The site on this endonuclease domain-containing protein from Phenylobacterium sp. poses a mixed chemical problem. A strand offers backbone hydrogen-bonding groups, while neighbouring helices place aliphatic side chains near acidic ones. A binder has to cover nonpolar surface without leaving buried polar groups unpaired.

Target sequence: MTEPEVMLWSRLRRRLPDEPVFRRQHPVGVYILDFFCPTARLAVEIDGHLHGEDAQRAHDERRDRWLVSQSLVVQRITASSVFEDVDEIADGLRILAASLAGQKP

Starting binder, a 125-residue nanobody (VHH): QVQLVESGGGSVQAGGSLRLSCAASGRILNIFAMAWFRQAPGKERENVAVIRSYSGRTYYAESVKGRFTISRDNAKNTVYLQMNSLKPEDTAVYYCAAQLRIILDYKNASVYDYWGQGTQVTVSS

Folding the sequences together gives this model.
Amino acid sequence: MTEPEVMLWSRLRRRLPDEPVFRRQHPVGVYILDFFCPTARLAVEIDGHLHGEDAQRAHDERRDRWLVSQSLVVQRITASSVFEDVDEIADGLRILAASLAGQKP
Amino acid sequence: QVQLVESGGGSVQAGGSLRLSCAASGRILNIFAMAWFRQAPGKERENVAVIRSYSGRTYYAESVKGRFTISRDNAKNTVYLQMNSLKPEDTAVYYCAAQLRIILDYKNASVYDYWGQGTQVTVSS
């Protein structure tokens, strides 16, 4: 795992009562999701650590379309944002996951 | 995919108030932040206020702090900008914007994925 993935996982791995559970490096089809919350059907992707190429952007768009076709909600996050404030990101993802798990998308 | 529709613009005398609304529809479940930007003639579009959907945290441009308030009604997927103590310098087209990807550089217009068509606010002296 990359450094921003390690930072975010250290926050998401916590299991608390009544909170959605996250998994790391979860396979879906031909893709491996950085993080996944099954009850929310929420895929979390850290990007920007490989960006600088148009081919990578096109690949990410195809990946996202396929994931959405599988009824997943995809939340992308830049690596720079994780370095800036991982706690805010993790708190936000838990709130989003709880909302999705309690509602129909 | 996401549609943003602003309303509430108009003309008002200095010192007056207006409330702008921005209704979001479409695939809106993962909107990370919504924001108001404004653009006066001959000037660049500037951030006015931001609200983060998940945490509710808000940010304001220095020129509007204490006068403007951004808020969100999650049930209606609508963001508001309450503008009080309006000044002629607040005259601009106001745009609603939505950010899907989490990028904490919230003042930067380029991080917002969807934009409304804008609503005119005119403040006369």

The structures, and the binding outcomes inferred from them, are computed rather than measured. Each candidate is compared with the template, the best design so far, which is initially the starting nanobody. Mutations always belong to the binder, and target residues are marked as such. Numbering is sequential along each chain and follows no antibody scheme; CDR1, CDR2 and CDR3 are the binding loops.

## Candidate 1: p.Leu104His

The p.Leu104His variant is predicted to bind far less tightly than the template. In CDR3, Leu104 lies against target Ser81, Glu84 and Asp85, and its backbone hydrogen-bonds to that serine. With histidine, the binder cannot be placed reliably. A flat, polar ring is probably a poor replacement for an aliphatic group here, despite the polar surroundings.

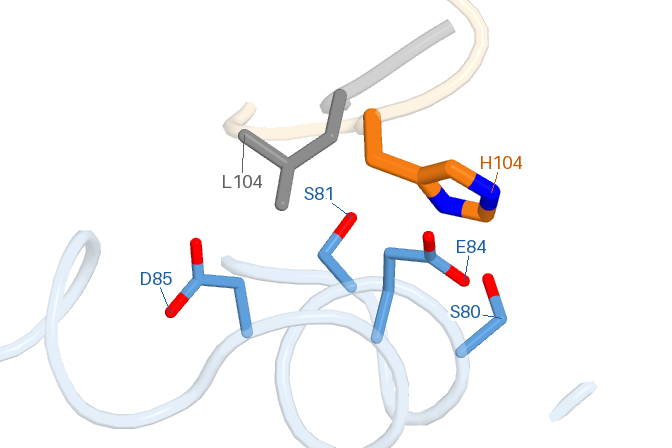
The p.Leu104His site, with the old side chain in gray, the new one in orange, and target Ser80, Ser81, Glu84 and Asp85 in blue. These views use one predicted model apiece and draw its polar contacts as dashes; only those that persist from model to model count as bonds in the text.

## Candidate 2: p.Leu29Pro

For p.Leu29Pro, the computed binding verdict is unfavorable. Leu29 in CDR1 rests on target Leu100, whereas proline finds no lasting partner and the binder shifts. Asn30 loses target Val73 and Val74, and Tyr54 loses target Leu96. New contacts, from Arg57 to target Asp85 and from Ile102 to target Gly92 and Leu93, do not compensate. Proline's constrained backbone may reshape the loop.

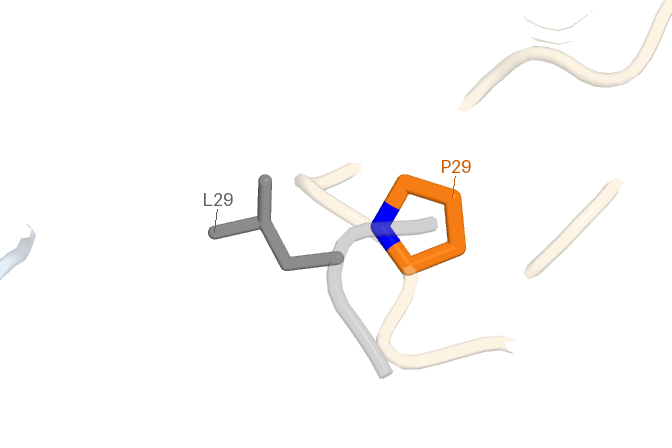
The p.Leu29Pro site, with the template superposed on the variant's pose.

## Candidate 3: p.Ile103Thr

In this model, p.Ile103Thr appears to leave the nanobody worse at binding. Ile103 in CDR3 packs against target Thr78, while the smaller, more polar threonine only grazes target Thr78 and Ser81. Ile102 gains target Leu93 but loses its backbone hydrogen bond to target Ser81, and Asn30 loses its bond to target Val74. The isoleucine may help seat the adjoining backbone.

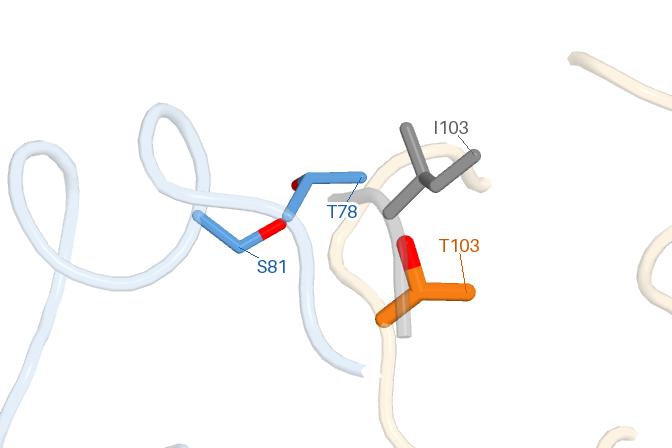
The p.Ile103Thr site beside target Thr78 and Ser81.

## Candidate 4: p.Arg52Tyr + p.Tyr54Trp + p.Ile103Thr

The p.Arg52Tyr + p.Tyr54Trp + p.Ile103Thr variant shows much poorer predicted binding. In the template's CDR2, Arg52 forms a salt bridge with target Glu88, and Tyr54 hydrogen-bonds to target Gln75 while covering target Gly92, Ile95 and Leu96. The variant has no well-defined pose. Bulky new rings may compound the cost of p.Ile103Thr, but their separate effects are unresolved.

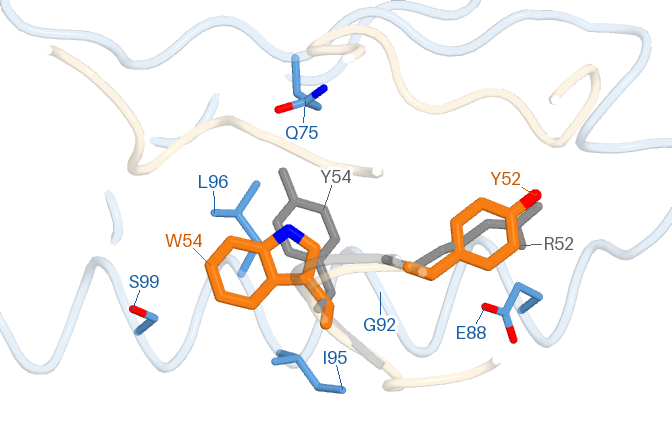
The p.Arg52Tyr and p.Tyr54Trp sites with target Gln75, Glu88, Gly92, Ile95 and Leu96.

## Candidate 5: p.Arg57Ile

The modelled complex with the p.Arg57Ile variant is less tight than that with the template. Arg57 in CDR2 forms a salt bridge with target Glu88, whereas isoleucine makes no persistent contact. Leu29 also leaves target Leu100, and Ile102 leaves target Ile89. Reaching this acidic patch plausibly takes a long, positively charged side chain.

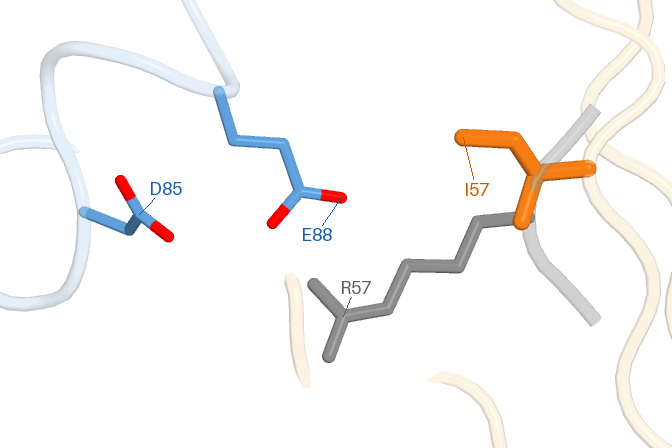
The p.Arg57Ile site near target Asp85 and Glu88.

## Candidate 6: p.Leu104Thr

For p.Leu104Thr, the predicted verdict is strongly unfavorable. Leucine's contacts with target Ser81, Glu84 and Asp85 give way to an uncertain placement of the whole binder. Threonine is shorter and branches nearer the backbone. Taken with the histidine result, this suggests that the position depends on leucine's shape and nonpolar surface.

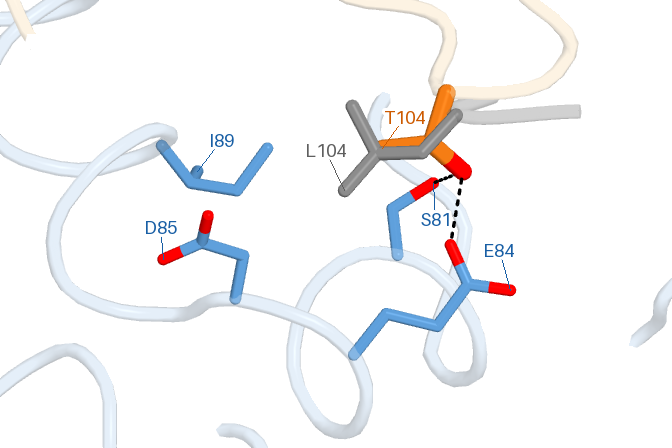
The p.Leu104Thr site with target Ser81, Glu84, Asp85 and Ile89.

## Candidate 7: p.Ile103Pro

As modelled, p.Ile103Pro leaves the nanobody far worse at binding. Ile103 sits on target Thr78 in the template, but no dependable complex emerges with proline. Proline removes an amide hydrogen and restricts the backbone directly beside Ile102, which pairs with the target strand. Distortion of that pairing could explain why it costs more than threonine.

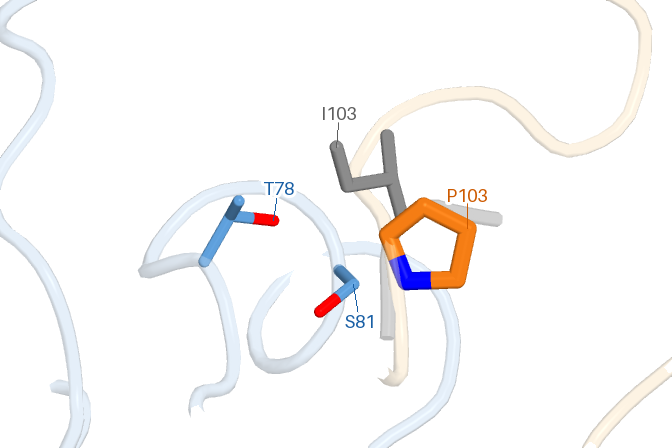
The p.Ile103Pro site beside target Thr78 and Ser81.

## Candidate 8: p.Arg101Gly

The p.Arg101Gly variant shows much poorer computed binding. Arg101 in CDR3 makes a salt bridge with target Asp47 and lies along target Arg76 and Thr78. With glycine, the binding geometry is unresolved. Removing the side chain eliminates its packing surface and frees the backbone, either of which could unsettle this stretch of the loop.

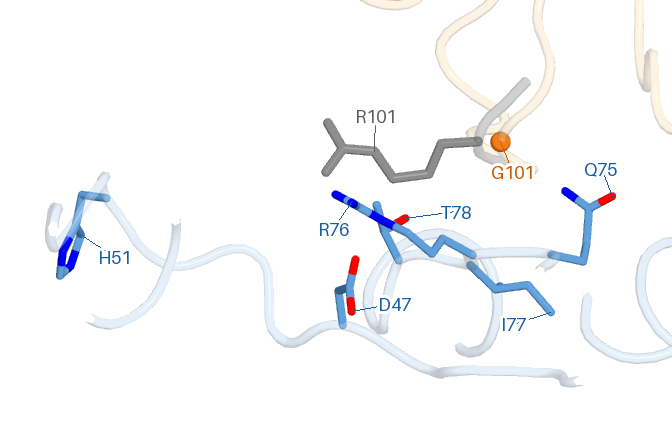
The p.Arg101Gly site with target Asp47, His51, Arg76 and Thr78.

## Candidate 9: p.Leu100Ser

The p.Leu100Ser variant is expected to hold the target far less tightly than the template does. Binder Leu100, in CDR3, engages target Gln75 through a backbone hydrogen bond. Serine could in principle keep that bond, yet the variant lacks a reliable pose, so the contacts do not explain the loss. The leucine side chain may support the loop's own conformation.

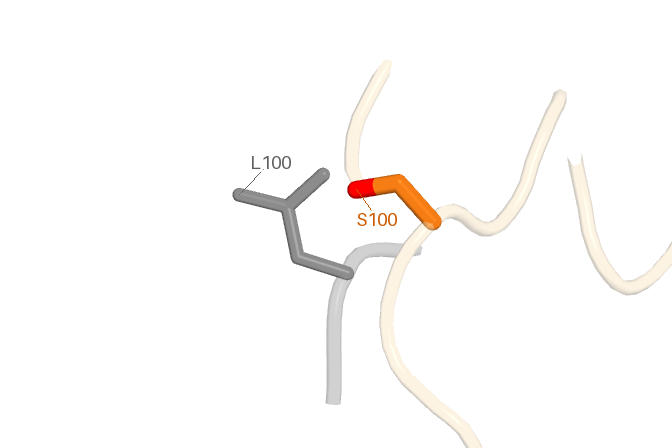
The p.Leu100Ser site in the binder.

## Candidate 10: p.Tyr54Ile

For p.Tyr54Ile, the modelled verdict is strongly unfavorable. Tyr54 combines a hydrogen bond to target Gln75 with packing across target Gly92, Ile95 and Leu96, and its replacement leaves no convincing arrangement. A helical glycine exposes a shallow surface that often suits a flat ring. Isoleucine, though hydrophobic, probably fits it poorly and has no side-chain group for hydrogen bonding.

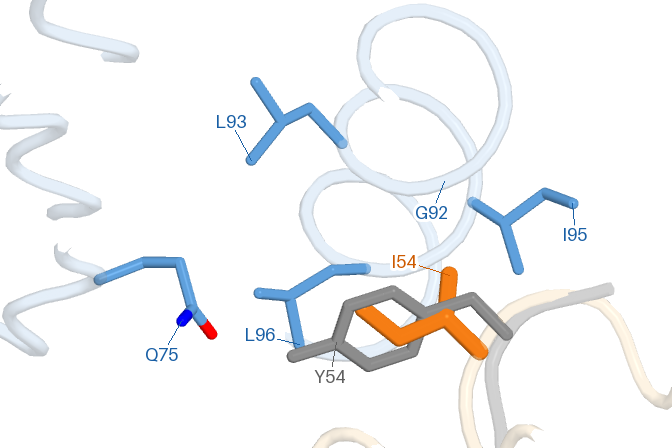
The p.Tyr54Ile site with target Gln75, Gly92, Leu93, Ile95 and Leu96.

## Candidate 11: p.Leu100Ala

In the prediction, p.Leu100Ala makes the nanobody far worse at binding. The template's backbone bond to target Gln75 again offers no direct explanation, and the variant cannot be positioned with confidence. Because nonpolar alanine fares like serine, lost bulk is a likelier cause than added polarity.

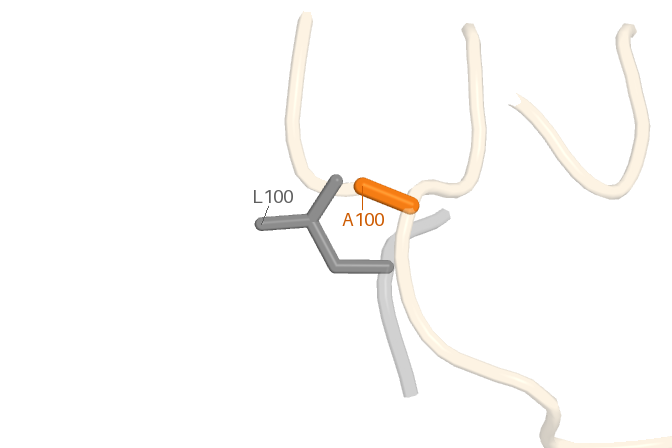
The p.Leu100Ala site in the binder.

## Candidate 12: p.Arg101Gln

The p.Arg101Gln variant shows poorer predicted binding. Glutamine keeps none of arginine's contacts with target Asp47, Arg76 and Thr78, and Asn30 no longer rests on target Val73. The penalty is smaller than with glycine, perhaps because a side chain still restrains the backbone. This candidate cannot separate lost charge from lost packing.

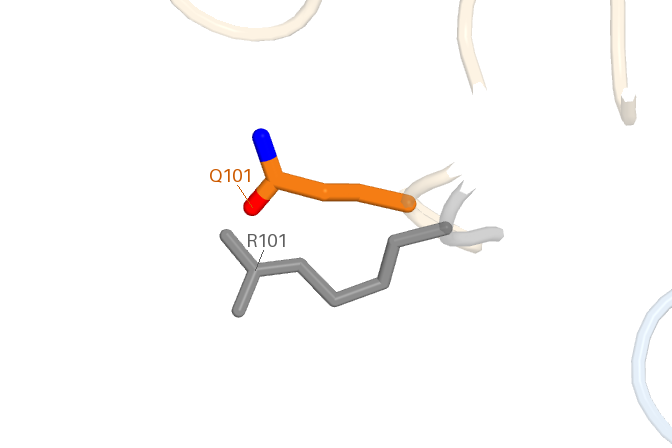
The p.Arg101Gln site, with the template superposed on the variant's pose.

## Candidate 13: p.Leu29Phe

The complex with the p.Leu29Phe variant is predicted to be tighter than that with the template. Leucine's packing against target Leu100 is exchanged for a glancing contact with target Leu96, which hardly accounts for the gain. A larger nonpolar residue may suit this hydrophobic patch without constraining CDR1 as proline does. The mutation enters the template.

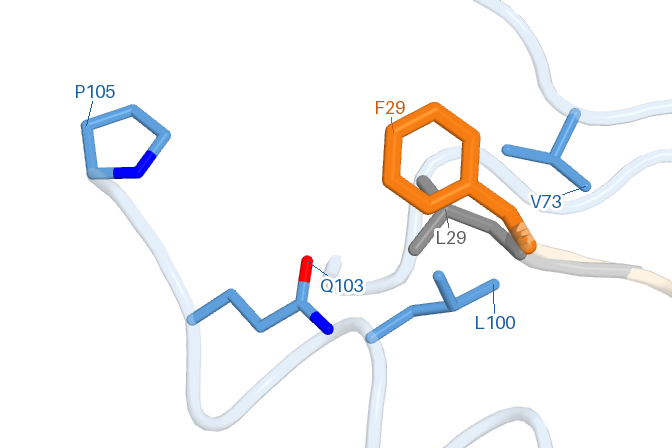
The p.Leu29Phe site with target Val73, Leu100, Gln103 and Pro105.

## Candidate 14: p.Asn30Trp + p.Arg52Glu + p.Arg57His

For p.Asn30Trp + p.Arg52Glu + p.Arg57His, the computed verdict is strongly unfavorable. In the template, Asn30 touches target Val73 and hydrogen-bonds to the backbone of target Val74, while both arginines pair with target Glu88. The variant yields no trustworthy pose. Crowding by tryptophan and a more negative CDR2 facing an acidic helix are both plausible causes, but neither is isolated.

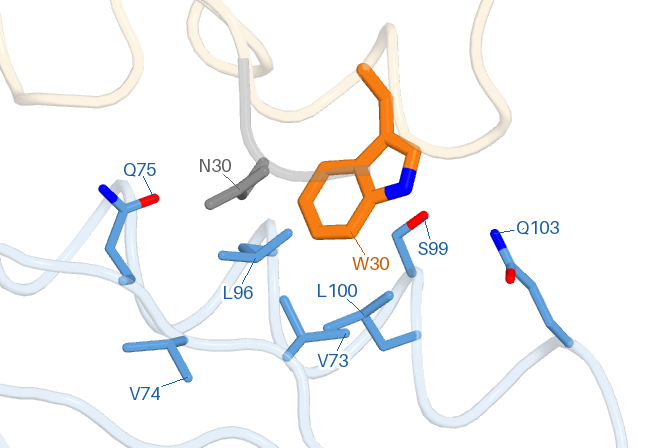
The p.Asn30Trp site, with the variant superposed on the template's pose, near target Val73, Val74, Gln75 and Leu96.

## Candidate 15: p.Ile102Tyr

In this model, p.Ile102Tyr appears to leave the nanobody far worse at binding. Ile102 in CDR3 nestles among target Gln75, Ile77 and Ile89. Its backbone hydrogen-bonds to the backbones of target Arg76 and Thr78, and also to target Ser81. With tyrosine the placement becomes uncertain, probably because the larger ring cannot fit while those bonds stay aligned.

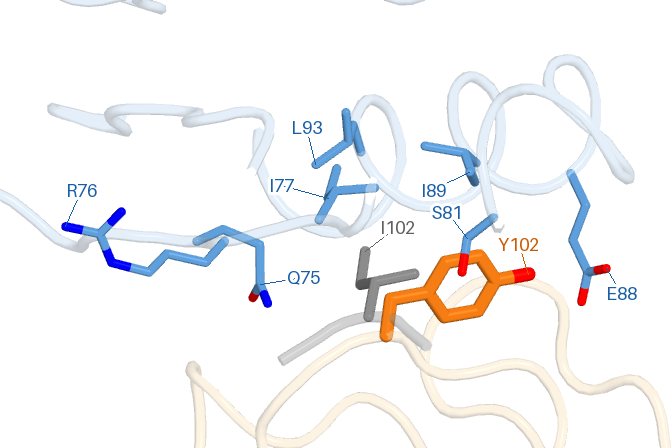
The p.Ile102Tyr site with target Gln75, Arg76, Ile77, Ser81 and Ile89.

## Candidate 16: p.Ser55Thr

The p.Ser55Thr variant shows better predicted binding. Ser55 in CDR2 only brushes target Ile95, while threonine also comes lightly against target Glu88 and Gly92. Its added methyl group may fill a little space along the helix while the hydroxyl is retained, although such faint contacts make this tentative. The mutation joins p.Leu29Phe in the template.

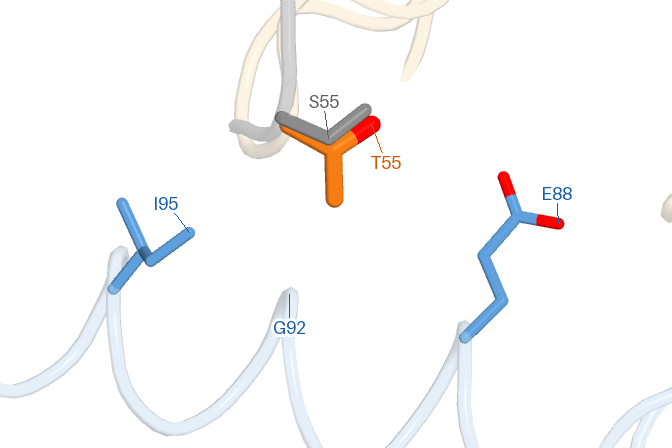
The p.Ser55Thr site with target Glu88, Gly92 and Ile95.

## Candidate 17: p.Arg101Glu

The p.Arg101Glu variant is computed to bind about as tightly as the template. The salt bridge to target Asp47 becomes a close approach of like charges, and packing on target Thr78 is lost, but contact with target Arg76 persists. The bridge therefore seems dispensable. Lying against the positively charged target Arg76, which glutamine does not achieve, may matter more. The template keeps Arg101.

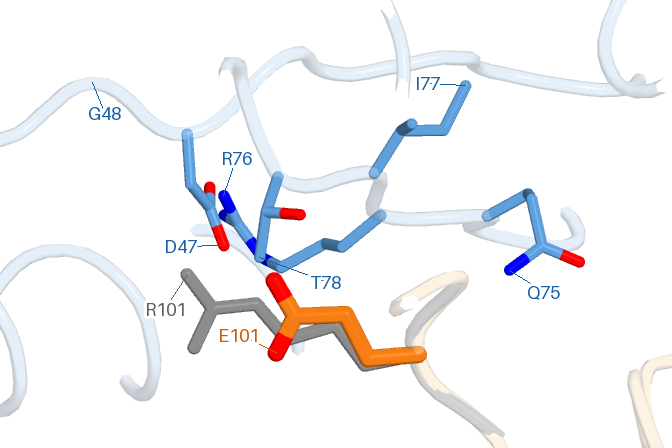
The p.Arg101Glu site with target Asp47, Gly48, Arg76 and Thr78.

## Candidate 18: p.Ile31Val + p.Arg52Asn + p.Arg101Glu

For p.Ile31Val + p.Arg52Asn + p.Arg101Glu, the predicted verdict is favorable. Position 31 in CDR1 has no stable target contact before or after. Asn52 replaces the salt bridge to target Glu88 with a hydrogen bond, Glu101 again lies on target Arg76 near target Asp47, and Thr55 gains packing against target Asp91. Since p.Arg101Glu alone is neutral, the gain presumably involves one or both other mutations, perhaps by letting CDR2 settle closer. All three enter the template.

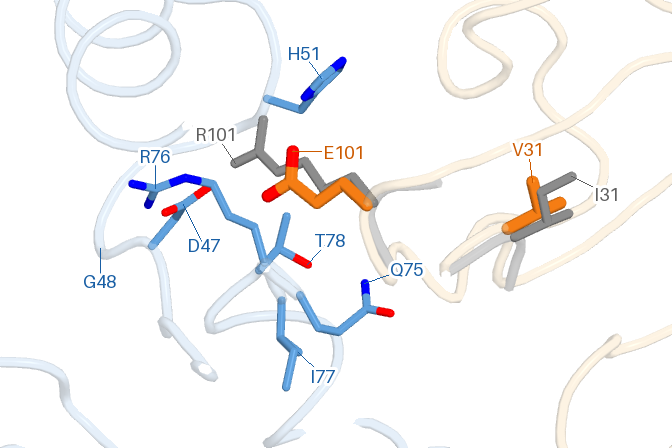
The p.Arg101Glu and p.Ile31Val sites with target Asp47, His51, Gln75, Arg76 and Thr78.

## Candidate 19: p.Lys107Gly

As modelled, p.Lys107Gly leaves the nanobody no appreciably better or worse at binding. Neither lysine nor glycine at this CDR3 position holds a contact with the target, which is consistent with a side chain lying outside the interface. The template keeps Lys107.

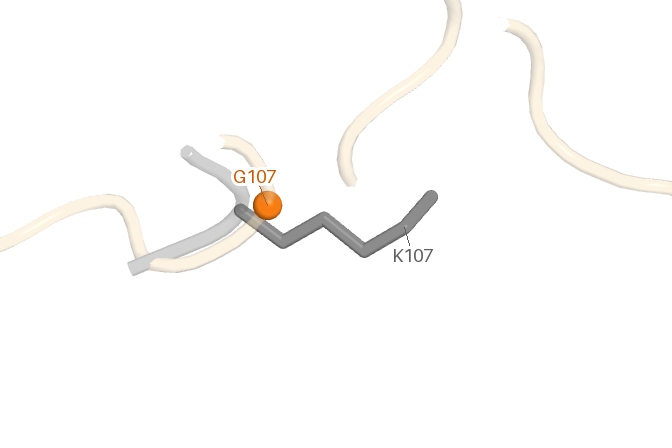
The p.Lys107Gly site in the binder.

## Final design and interface preferences

The best design is candidate 18, which carries p.Leu29Phe + p.Ile31Val + p.Arg52Asn + p.Ser55Thr + p.Arg101Glu. It is predicted to bind far better than the starting nanobody, and its interface is modelled with confidence.

Final sequence: QVQLVESGGGSVQAGGSLRLSCAASGRIFNVFAMAWFRQAPGKERENVAVINSYTGRTYYAESVKGRFTISRDNAKNTVYLQMNSLKPEDTAVYYCAAQLEIILDYKNASVYDYWGQGTQVTVSS

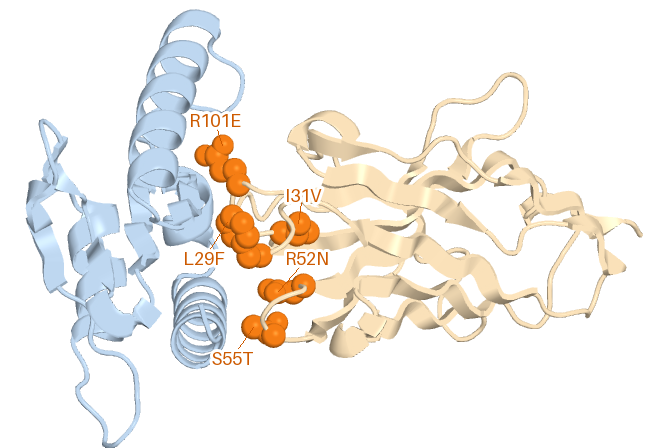
The whole final complex, with the target in pale blue, the binder in pale orange and side chains that differ from the start as orange spheres.

The predictions favor a CDR3 that pairs its backbone with the target strand from Gln75 to Thr78 and keeps its aliphatic side chains. Ile102 fits against target Ile77 and Ile89, Ile103 covers target Thr78, and Leu104 spans target Ser81, Glu84, Asp85 and Ile89. Binder Leu100 appears to need its bulk even though it contacts the target through its backbone. Position 101 accepts arginine or glutamate, both of which lie against target Arg76.

In CDR2, the predictions favor Tyr54 over target Gly92 and Leu96, with its hydrogen bond to target Gln75, and threonine at position 55. Target Glu88 is met by hydrogen bonds from Asn52, Tyr59 and, in CDR3, Tyr106, though neither of these tyrosines is tested by mutation. Arg57 supplies positive charge to target Glu88 and Asp91. In CDR1, Phe29 and Asn30 rest on target Val73, and the asparagine also bonds to the strand backbone.

The changes to avoid, on this computed evidence, are proline at binder positions 29 and 103, isoleucine at 54 or 57, small residues at 100, glycine or glutamine at 101, a bulky ring at 102, and polar replacements at 103 or 104.